# Shaping a nanobody against YqfC

A tyrosine on one strand of YqfC, a sporulation protein from Bacillota, meets both CDR1 and CDR3 of our starting nanobody. Nearby, a pair of target isoleucines faces CDR2.

Target sequence: MNREQIKEKMVSAMDLPKDVIQNASVITILGRNELCIENYRGIIEYTDTLIRVQTRAGQIRIQGKRLRIQYYTNDEMKVTGALSSLEFTEGRNPG

Starting nanobody: QVQLQESGGGLVQPGGSLRLSCAASGTDQPPLMLGWYRQAPGKERELVASITQDGTTKYAESVEGRFTISRDNVKNTLYLQMNSLKPEDTAMYYCRDIVRKSWGQGTQVTVSS

The two are predicted to dock like this:
Amino acid sequence: MNREQIKEKMVSAMDLPKDVIQNASVITILGRNELCIENYRGIIEYTDTLIRVQTRAGQIRIQGKRLRIQYYTNDEMKVTGALSSLEFTEGRNPG
Amino acid sequence: QVQLQESGGGLVQPGGSLRLSCAASGTDQPPLMLGWYRQAPGKERELVASITQDGTTKYAESVEGRFTISRDNVKNTLYLQMNSLKPEDTAMYYCRDIVRKSWGQGTQVTVSS
């Protein structure tokens, strides 16, 4: 293994630490009509104009029209509709 | 396909109590959001209470303080404890998987003297 290969492995490991990746939610948006969330914890609110999703890092607020959760598993959900905005907010404090 | 079966409706006097149950089957994942709806004669079906997978609840103003929604995610069962019942609570009560948009068959609640 030459110096360039060692340098690339060290930079890759430092850029993407395992504990950050394991705790992160991944959001994939296709156009403005489909949104997939991986590693979510649950939903807080669900209407045809607003979906609020709880994650480990906080809440995700999805606004739009004709929003629906097309399907979900324990690890991912797919939202369809006319997406207008996506906002990241802090999670709610224990109440 | 999720299947929903309500039970526990009946005839009760004003001020009485009933507990509704709804068994959810046909899915490996607990429903993300469940709710109770009701429809009185001549009226539209309305949301009574809802509960998320993690236990966050919401209630219609007309039932808050009198009704309690709960769920058991292991048994996939939804409950509605109805206290201090009034004649205006008379309706067909429906269980719903809100995200999947699935309905149960309904159970009748009648409050009269």
């Amino acid at each position: 293994m030459n110096r360039e290969q060692i340098k690339e492995k060290m930079v890759s490991a430092m850029d993407l630490p395992k504990d950050v990746i394991q705790n992160a939610s991944v959001i994939t948006i296709l156009g403005r009509n489909e949104l997939c969330i991986e590693n979510y914890r649950g939903i807080i609110e669900y209407t045809d104009t607003l979906i609020r999703v709880q994650t480990r890092a906080g809440q995700i607020r999805i606004q739009g029209k004709r929003l629906r959760i097309q399907y979900y598993t324990n690890d991912e959900m797919k939202v369809t509709g006319a997406l207008s905005s996506l906002e990241f907010t802090e999670g709610r404090n224990p109440g | 396909q999720v299947q929903l079966q309500e039970s526990g409706g009946g005839l009760v006097q004003p001020g009485g109590s009933l507990r509704l149950s709804c068994a959810a089957s046909g899915t490996d994942q607990p429903p993300l959001m469940l709710g109770w709806y009701r429809q009185a004669p001549g009226k539209e079906r309305e949301l009574v209470a809802s509960i998320t997978q993690d236990g966050t609840t919401k209630y219609a103003e007309s039932v808050e303080g009198r009704f309690t929604i709960s769920r058991d995610n292991v048994k996939n069962t939804l409950y509605l404890q109805m206290n201090s019942l009034k004649p205006e609570d008379t309706a067909m009560y429906y269980c719903r998987d809100i995200v999947r948009k699935s309905w149960g068959q309904g159970t009748q609640v009648t409050v009269s003297s």

All structures and binding outcomes here are computed predictions, not measurements. Residues are numbered sequentially along each chain, without an antibody scheme.

That tyrosine is the target's Y72, and the binder touches it with L32, V99 and R100. Each design below modifies the working design, the best so far, and is compared with it.

## 1. P31→M, L32→S, I98→L

In simulations, the variant with P31→M and L32→S in CDR1 and I98→L in CDR3 is predicted to bind less favorably than the starting design. No reliable binding arrangement emerges. Binder P31 only grazes the target and I98 has no lasting contact, but L32 rests against target I43 and Y72. Small, polar serine may leave that surface uncovered, though the substitutions are not separated here.

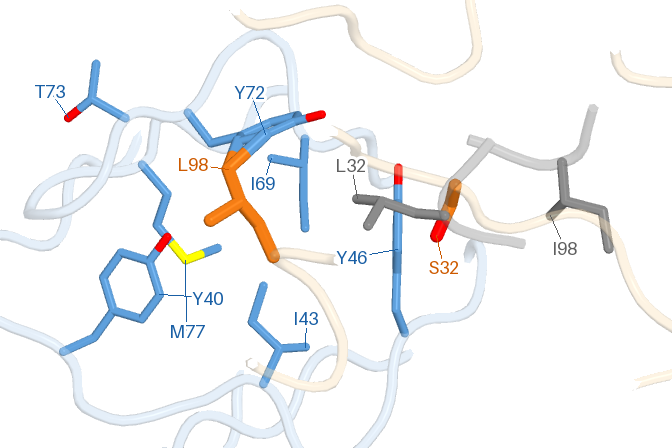
L32→S and I98→L near target I43, Y46 and Y72, with old side chains gray, new ones orange and target residues blue. Each close-up shows one of several predicted models, with close polar atoms joined by dashes; the text follows the consensus of the predictions, so the two can differ.

## 2. I98→L

Our calculations indicate that I98→L alone is roughly neutral toward complex formation. Neither isomer keeps hold of the target, which suggests that design 1's loss comes from CDR1. The working design keeps isoleucine.

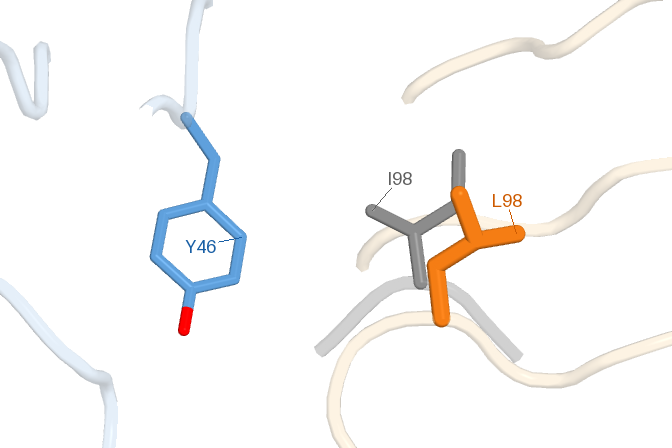
I98→L beside target Y46.

## 3. Q53→N

Introducing Q53→N into CDR2 greatly increases predicted affinity. The glutamine only brushes target R41 and G42, whereas asparagine hydrogen-bonds to the backbone of target R41 and I43. One methylene shorter, it seems to place its amide just where the strand offers partners. This becomes the working design.

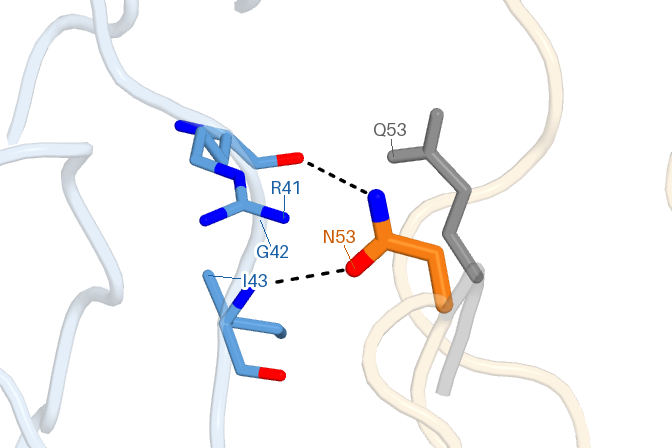
Q53→N beside target R41, G42 and I43.

## 4. L32→R

The L32→R variant is predicted to bind far less favorably, and the model cannot place it with confidence. In the working design, leucine nestles among target Y40, I43 and Y72 while its backbone hydrogen-bonds to Y72. A long, charged side chain probably suits this hydrophobic patch poorly, so leucine stays.

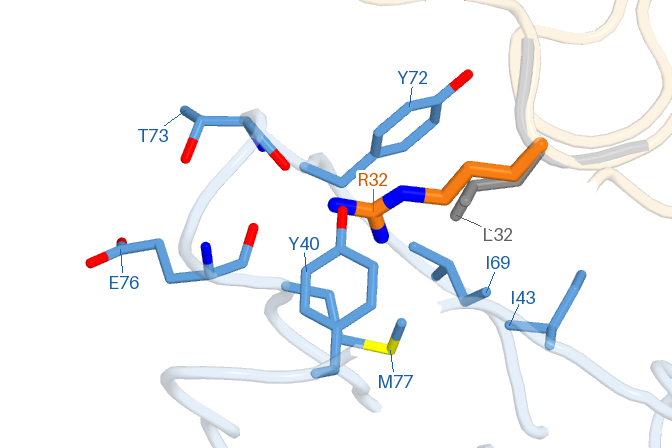
L32→R laid onto the earlier design's pose, near target Y40, I43 and Y72.

## 5. N53→R, T56→F, I98→Y

Calculations indicate that N53→R, T56→F and I98→Y together disfavor complex formation. Arginine gives up asparagine's backbone hydrogen bonds and only skims the target. Binder position 56 still leans on target I44, and 98 still grazes target Y46.

Elsewhere, binder Q29 and P30 gain hydrogen bonds to target N74 and Y72, while binder M33 and D54 lose their contacts with target Y46 and I44. Losing asparagine is a plausible cause, and none of the substitutions is kept.

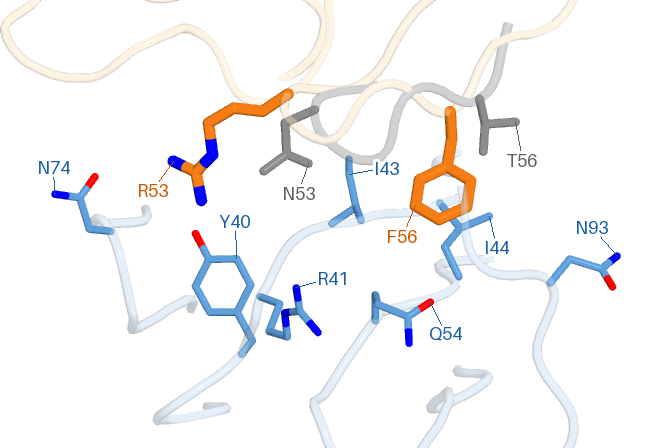
N53→R and T56→F near target R41, I43 and I44.

## 6. P31→I, L32→V, V99→M

Introducing P31→I, L32→V and V99→M sharply decreases predicted affinity, leaving no dependable model of the complex. Binder V99 normally sits against target Y46, I69 and Y72. Shortening residue 32 while lengthening 99 may spoil the fit around Y72, even though both remain hydrophobic.

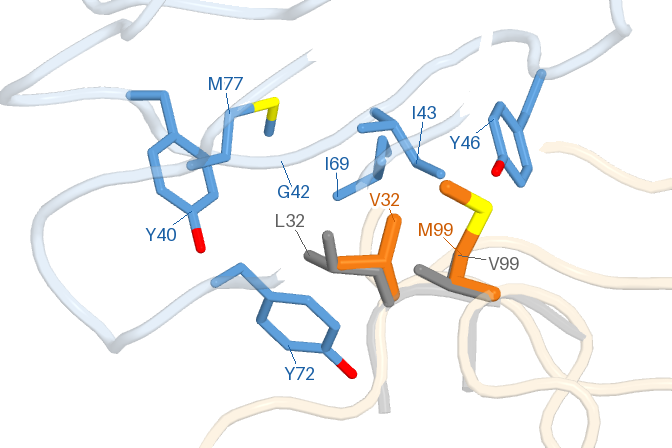
V99→M and L32→V laid onto the earlier design's pose, near target Y46, I69 and Y72.

## 7. L32→F, D54→W

From simulations, the variant with L32→F and D54→W is expected to bind much less favorably, and its placement is uncertain. Rings replace both the binder's leucine beside target Y72 and its CDR2 aspartate against target I44. Either could be too bulky.

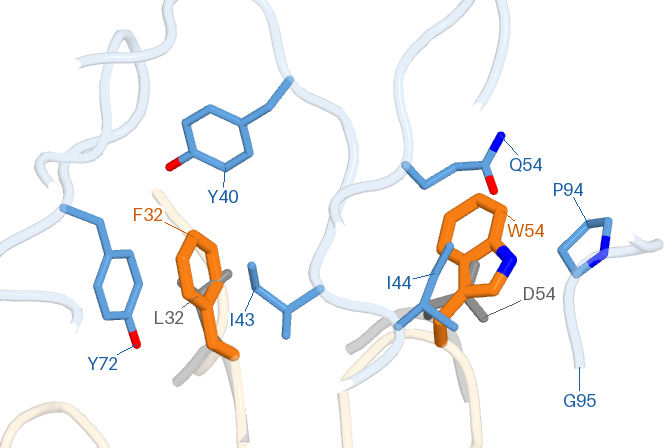
L32→F and D54→W near target Y40, I43, I44 and Y72.

## 8. L32→F, D54→Y

Calculations indicate that L32→F with D54→Y strongly disfavors complex formation, again without a trustworthy structure. A smaller aromatic at binder position 54 brings no rescue. The shared phenylalanine is a suspect, but both designs also put a ring at 54.

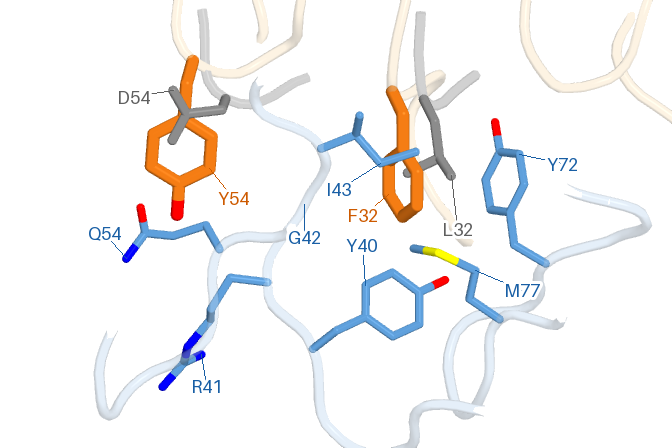
L32→F and D54→Y near target Y40, I43, Q54 and Y72.

## 9. M33→G, T56→S

Introducing M33→G and T56→S greatly lowers predicted affinity, and no convincing complex forms in the model. Glycine removes the side chain resting on target Y46, and serine removes a methyl group from the residue against target I44. Lost nonpolar contact or a floppier CDR1 could be responsible.

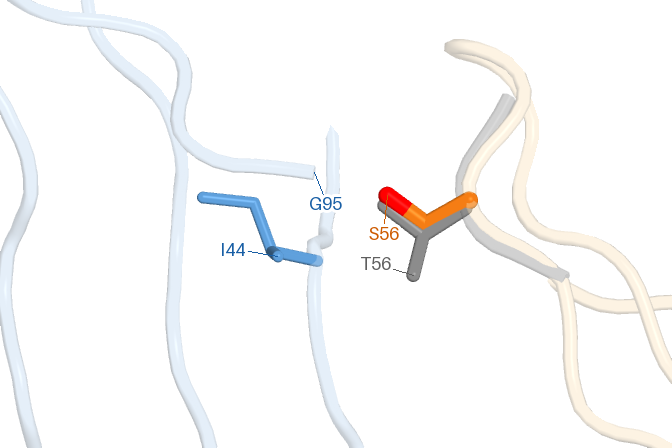
T56→S laid onto the earlier design's pose, beside target I44.

## 10. T52→D

In simulations, the T52→D variant is predicted to bind far less favorably, with no well-defined placement. This CDR2 threonine hydrogen-bonds to the backbone of target I43 and lies against target I43 and I44. Aspartate lacks both its hydroxyl donor and its methyl group, and would probably bury a charge beside the isoleucines.

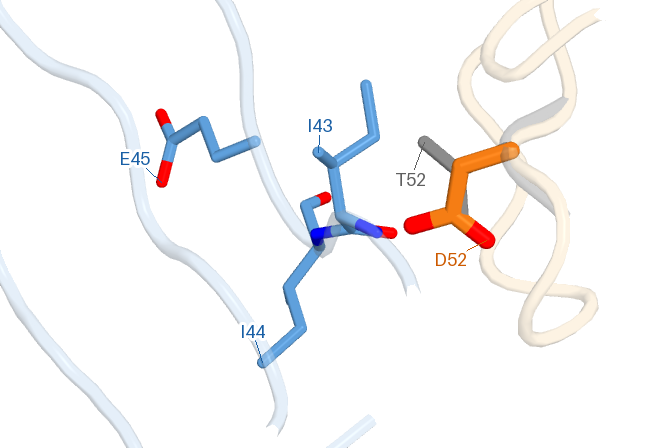
T52→D laid onto the earlier design's pose, near target I43, I44 and E45.

## 11. Q29→F, V99→Y

Calculations indicate that Q29→F with V99→Y heavily disfavors complex formation, leaving the binder's position unresolved. Its Q29 normally lies along target Y72 and T73, and its V99 among target Y46, I69 and Y72. As in design 6, a larger residue at 99 may not fit, though neither design tests this alone.

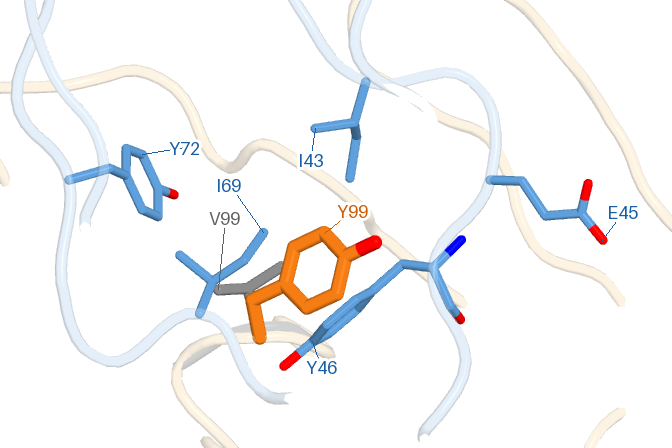
V99→Y laid onto the earlier design's pose, near target Y46, I69 and Y72.

## 12. P30→W, N53→L, R100→G

Introducing P30→W, N53→L and R100→G cuts predicted affinity sharply, and the model finds no credible arrangement. Binder P30 only skims target Y72 and N74, but the other substitutions remove hydrogen-bonding side chains: N53's to the target backbone and R100's to target Y72. The blame cannot be divided here.

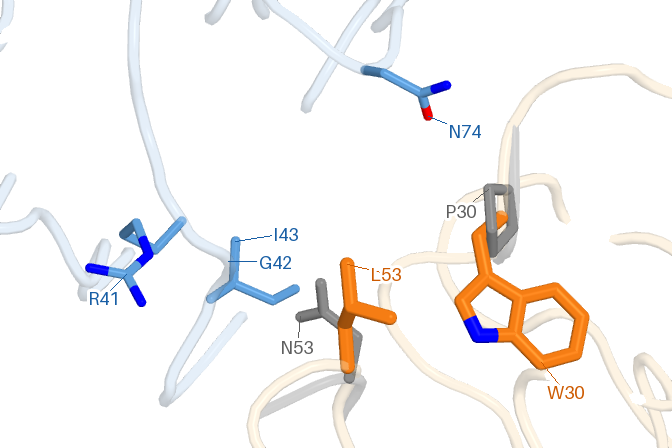
N53→L and P30→W near target R41, I43 and N74.

## 13. D54→L, K101→R

In simulations, the variant with D54→L and K101→R is predicted to bind far more favorably. Where aspartate touches target I44, leucine settles against target G42, I43 and Q54, plausibly covering that surface without the cost of burying a charge. In CDR3, the lysine has no lasting contact, but arginine lies against target R68 despite their like charges. Binder I98 also gains contact with target Y46.

Neither substitution can claim the gain alone, and both enter the working design.

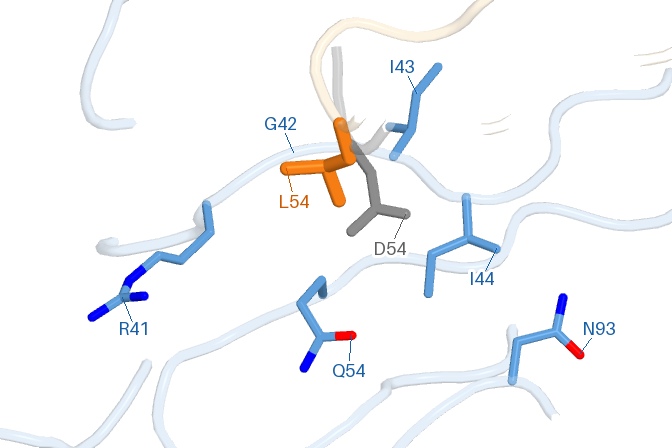
D54→L near target G42, I43, I44 and Q54.

## 14. N53→L

Calculations indicate that N53→L alone strongly disfavors complex formation. Leucine is close to asparagine in size but cannot hydrogen-bond to the backbone of target R41 and I43, and it keeps no steady contact. Binder L54 also loses target I43, and binder I98 loses target Y46. Asparagine appears to anchor more than its own position, and it stays.

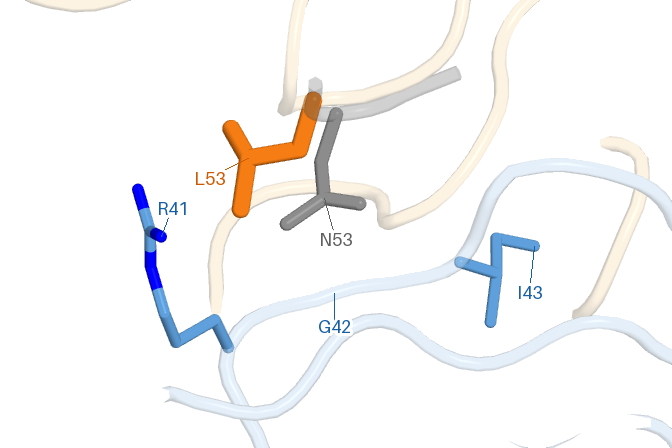
N53→L beside target R41, G42 and I43.

## 15. L54→F, I98→T, R100→G

Introducing L54→F, I98→T and R100→G decreases predicted affinity. Phenylalanine keeps contact with target Q54 but loses G42 and I43, while threonine still touches target Y46. Glycine gives up arginine's hydrogen bond and contact with target Y72, although binder Q29 gains a hydrogen bond to that residue's backbone. A poorer fit at binder position 54 may contribute, and the working design stands.

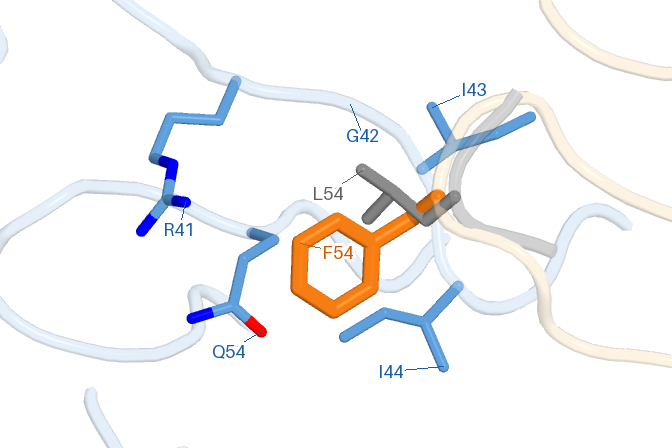
L54→F near target G42, I43 and Q54.

## 16. L32→M, L54→P

The variant with L32→M and L54→P is expected to bind much less favorably, and the simulations cannot place it reliably. Both binder leucines normally touch target I43. Methionine lacks leucine's branched shape, and proline may bend CDR2 next to the anchoring N53.

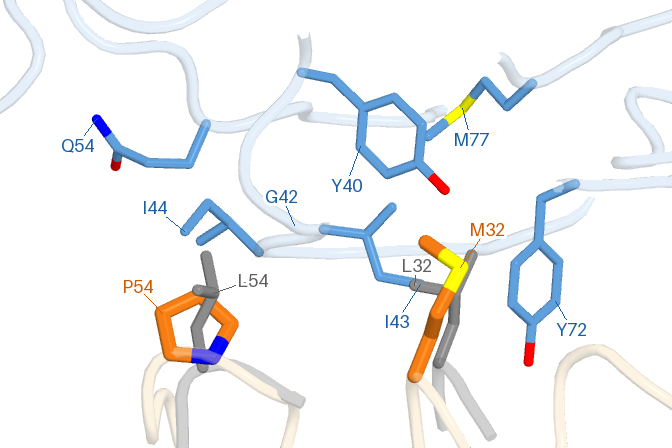
L32→M and L54→P near target G42, I43, Q54 and Y72.

## 17. M33→L, T56→V, R100→S

Calculations indicate that M33→L, T56→V and R100→S together favor complex formation. Leucine retains methionine's contact with target Y46 but not I43. Valine keeps threonine's place on target I44, with a methyl replacing the hydroxyl. Serine lets go of target Y72, whose backbone gains a hydrogen bond from binder Q29, and binder I98 loses target Y46.

These contacts do not readily explain the gain, though a more hydrophobic partner for I44 may help. All three substitutions join the working design.

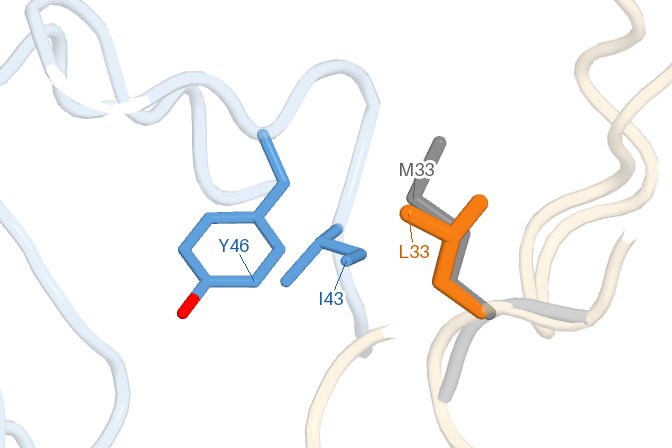
M33→L beside target I43 and Y46.

## 18. L32→E, L54→F

Introducing L32→E and L54→F greatly decreases predicted affinity, with no reliable structure to inspect. Glutamate would bring a charge among target Y40, I43 and Y72, while phenylalanine replaces the leucine against target G42, I43 and Q54. Either may hurt, and both leucines stay.

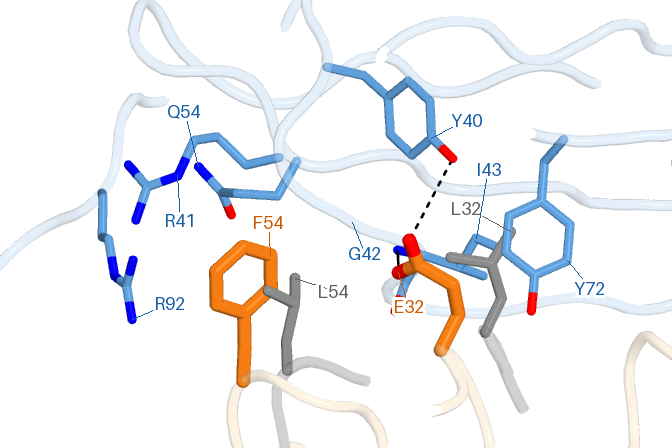
L32→E and L54→F near target Y40, I43, Q54 and Y72.

## What YqfC wants from a binder

The best overall is design 17, carrying M33→L, Q53→N, D54→L, T56→V, R100→S and K101→R. It is predicted to bind far better than the start, with a confidently modelled interface.

Final nanobody: QVQLQESGGGLVQPGGSLRLSCAASGTDQPPLLLGWYRQAPGKERELVASITNLGVTKYAESVEGRFTISRDNVKNTLYLQMNSLKPEDTAMYYCRDIVSRSWGQGTQVTVSS

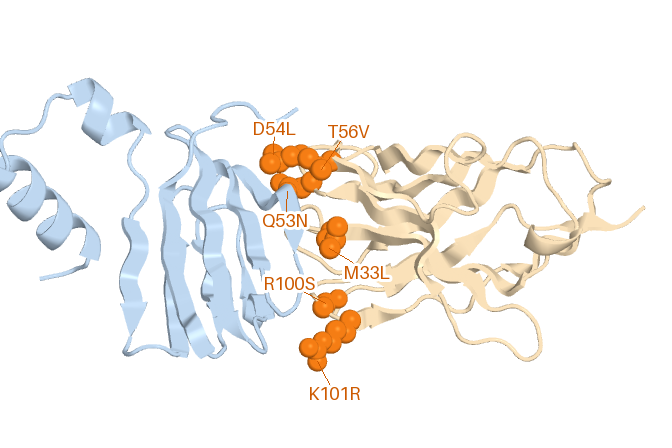
The whole final complex, with the target pale blue, the binder pale orange and side chains that differ from the start as orange spheres.

The predictions favor short polar side chains facing the backbone of target R41 and I43: threonine at binder position 52 and asparagine at 53. Around them, they favor aliphatic residues, with binder L32 among target Y40, I43 and Y72, and binder V99 against target Y46, I69 and Y72. Binder L33, L54 and V56 extend this cover to target Y46, G42 and I44, and binder Q29 hydrogen-bonds to the backbone of target Y72. Single substitutions support the choices at 32, 52 and 53, while the rest come from combinations.

The predictions argue against charge at binder positions 32 and 52, and against glutamine or leucine at 53. Every design that replaces L32, enlarges V99 or puts a ring at 54 is also predicted to bind worse, although most carry other changes. Binder position 98 tolerates leucine, and the arginine at 100 appears dispensable.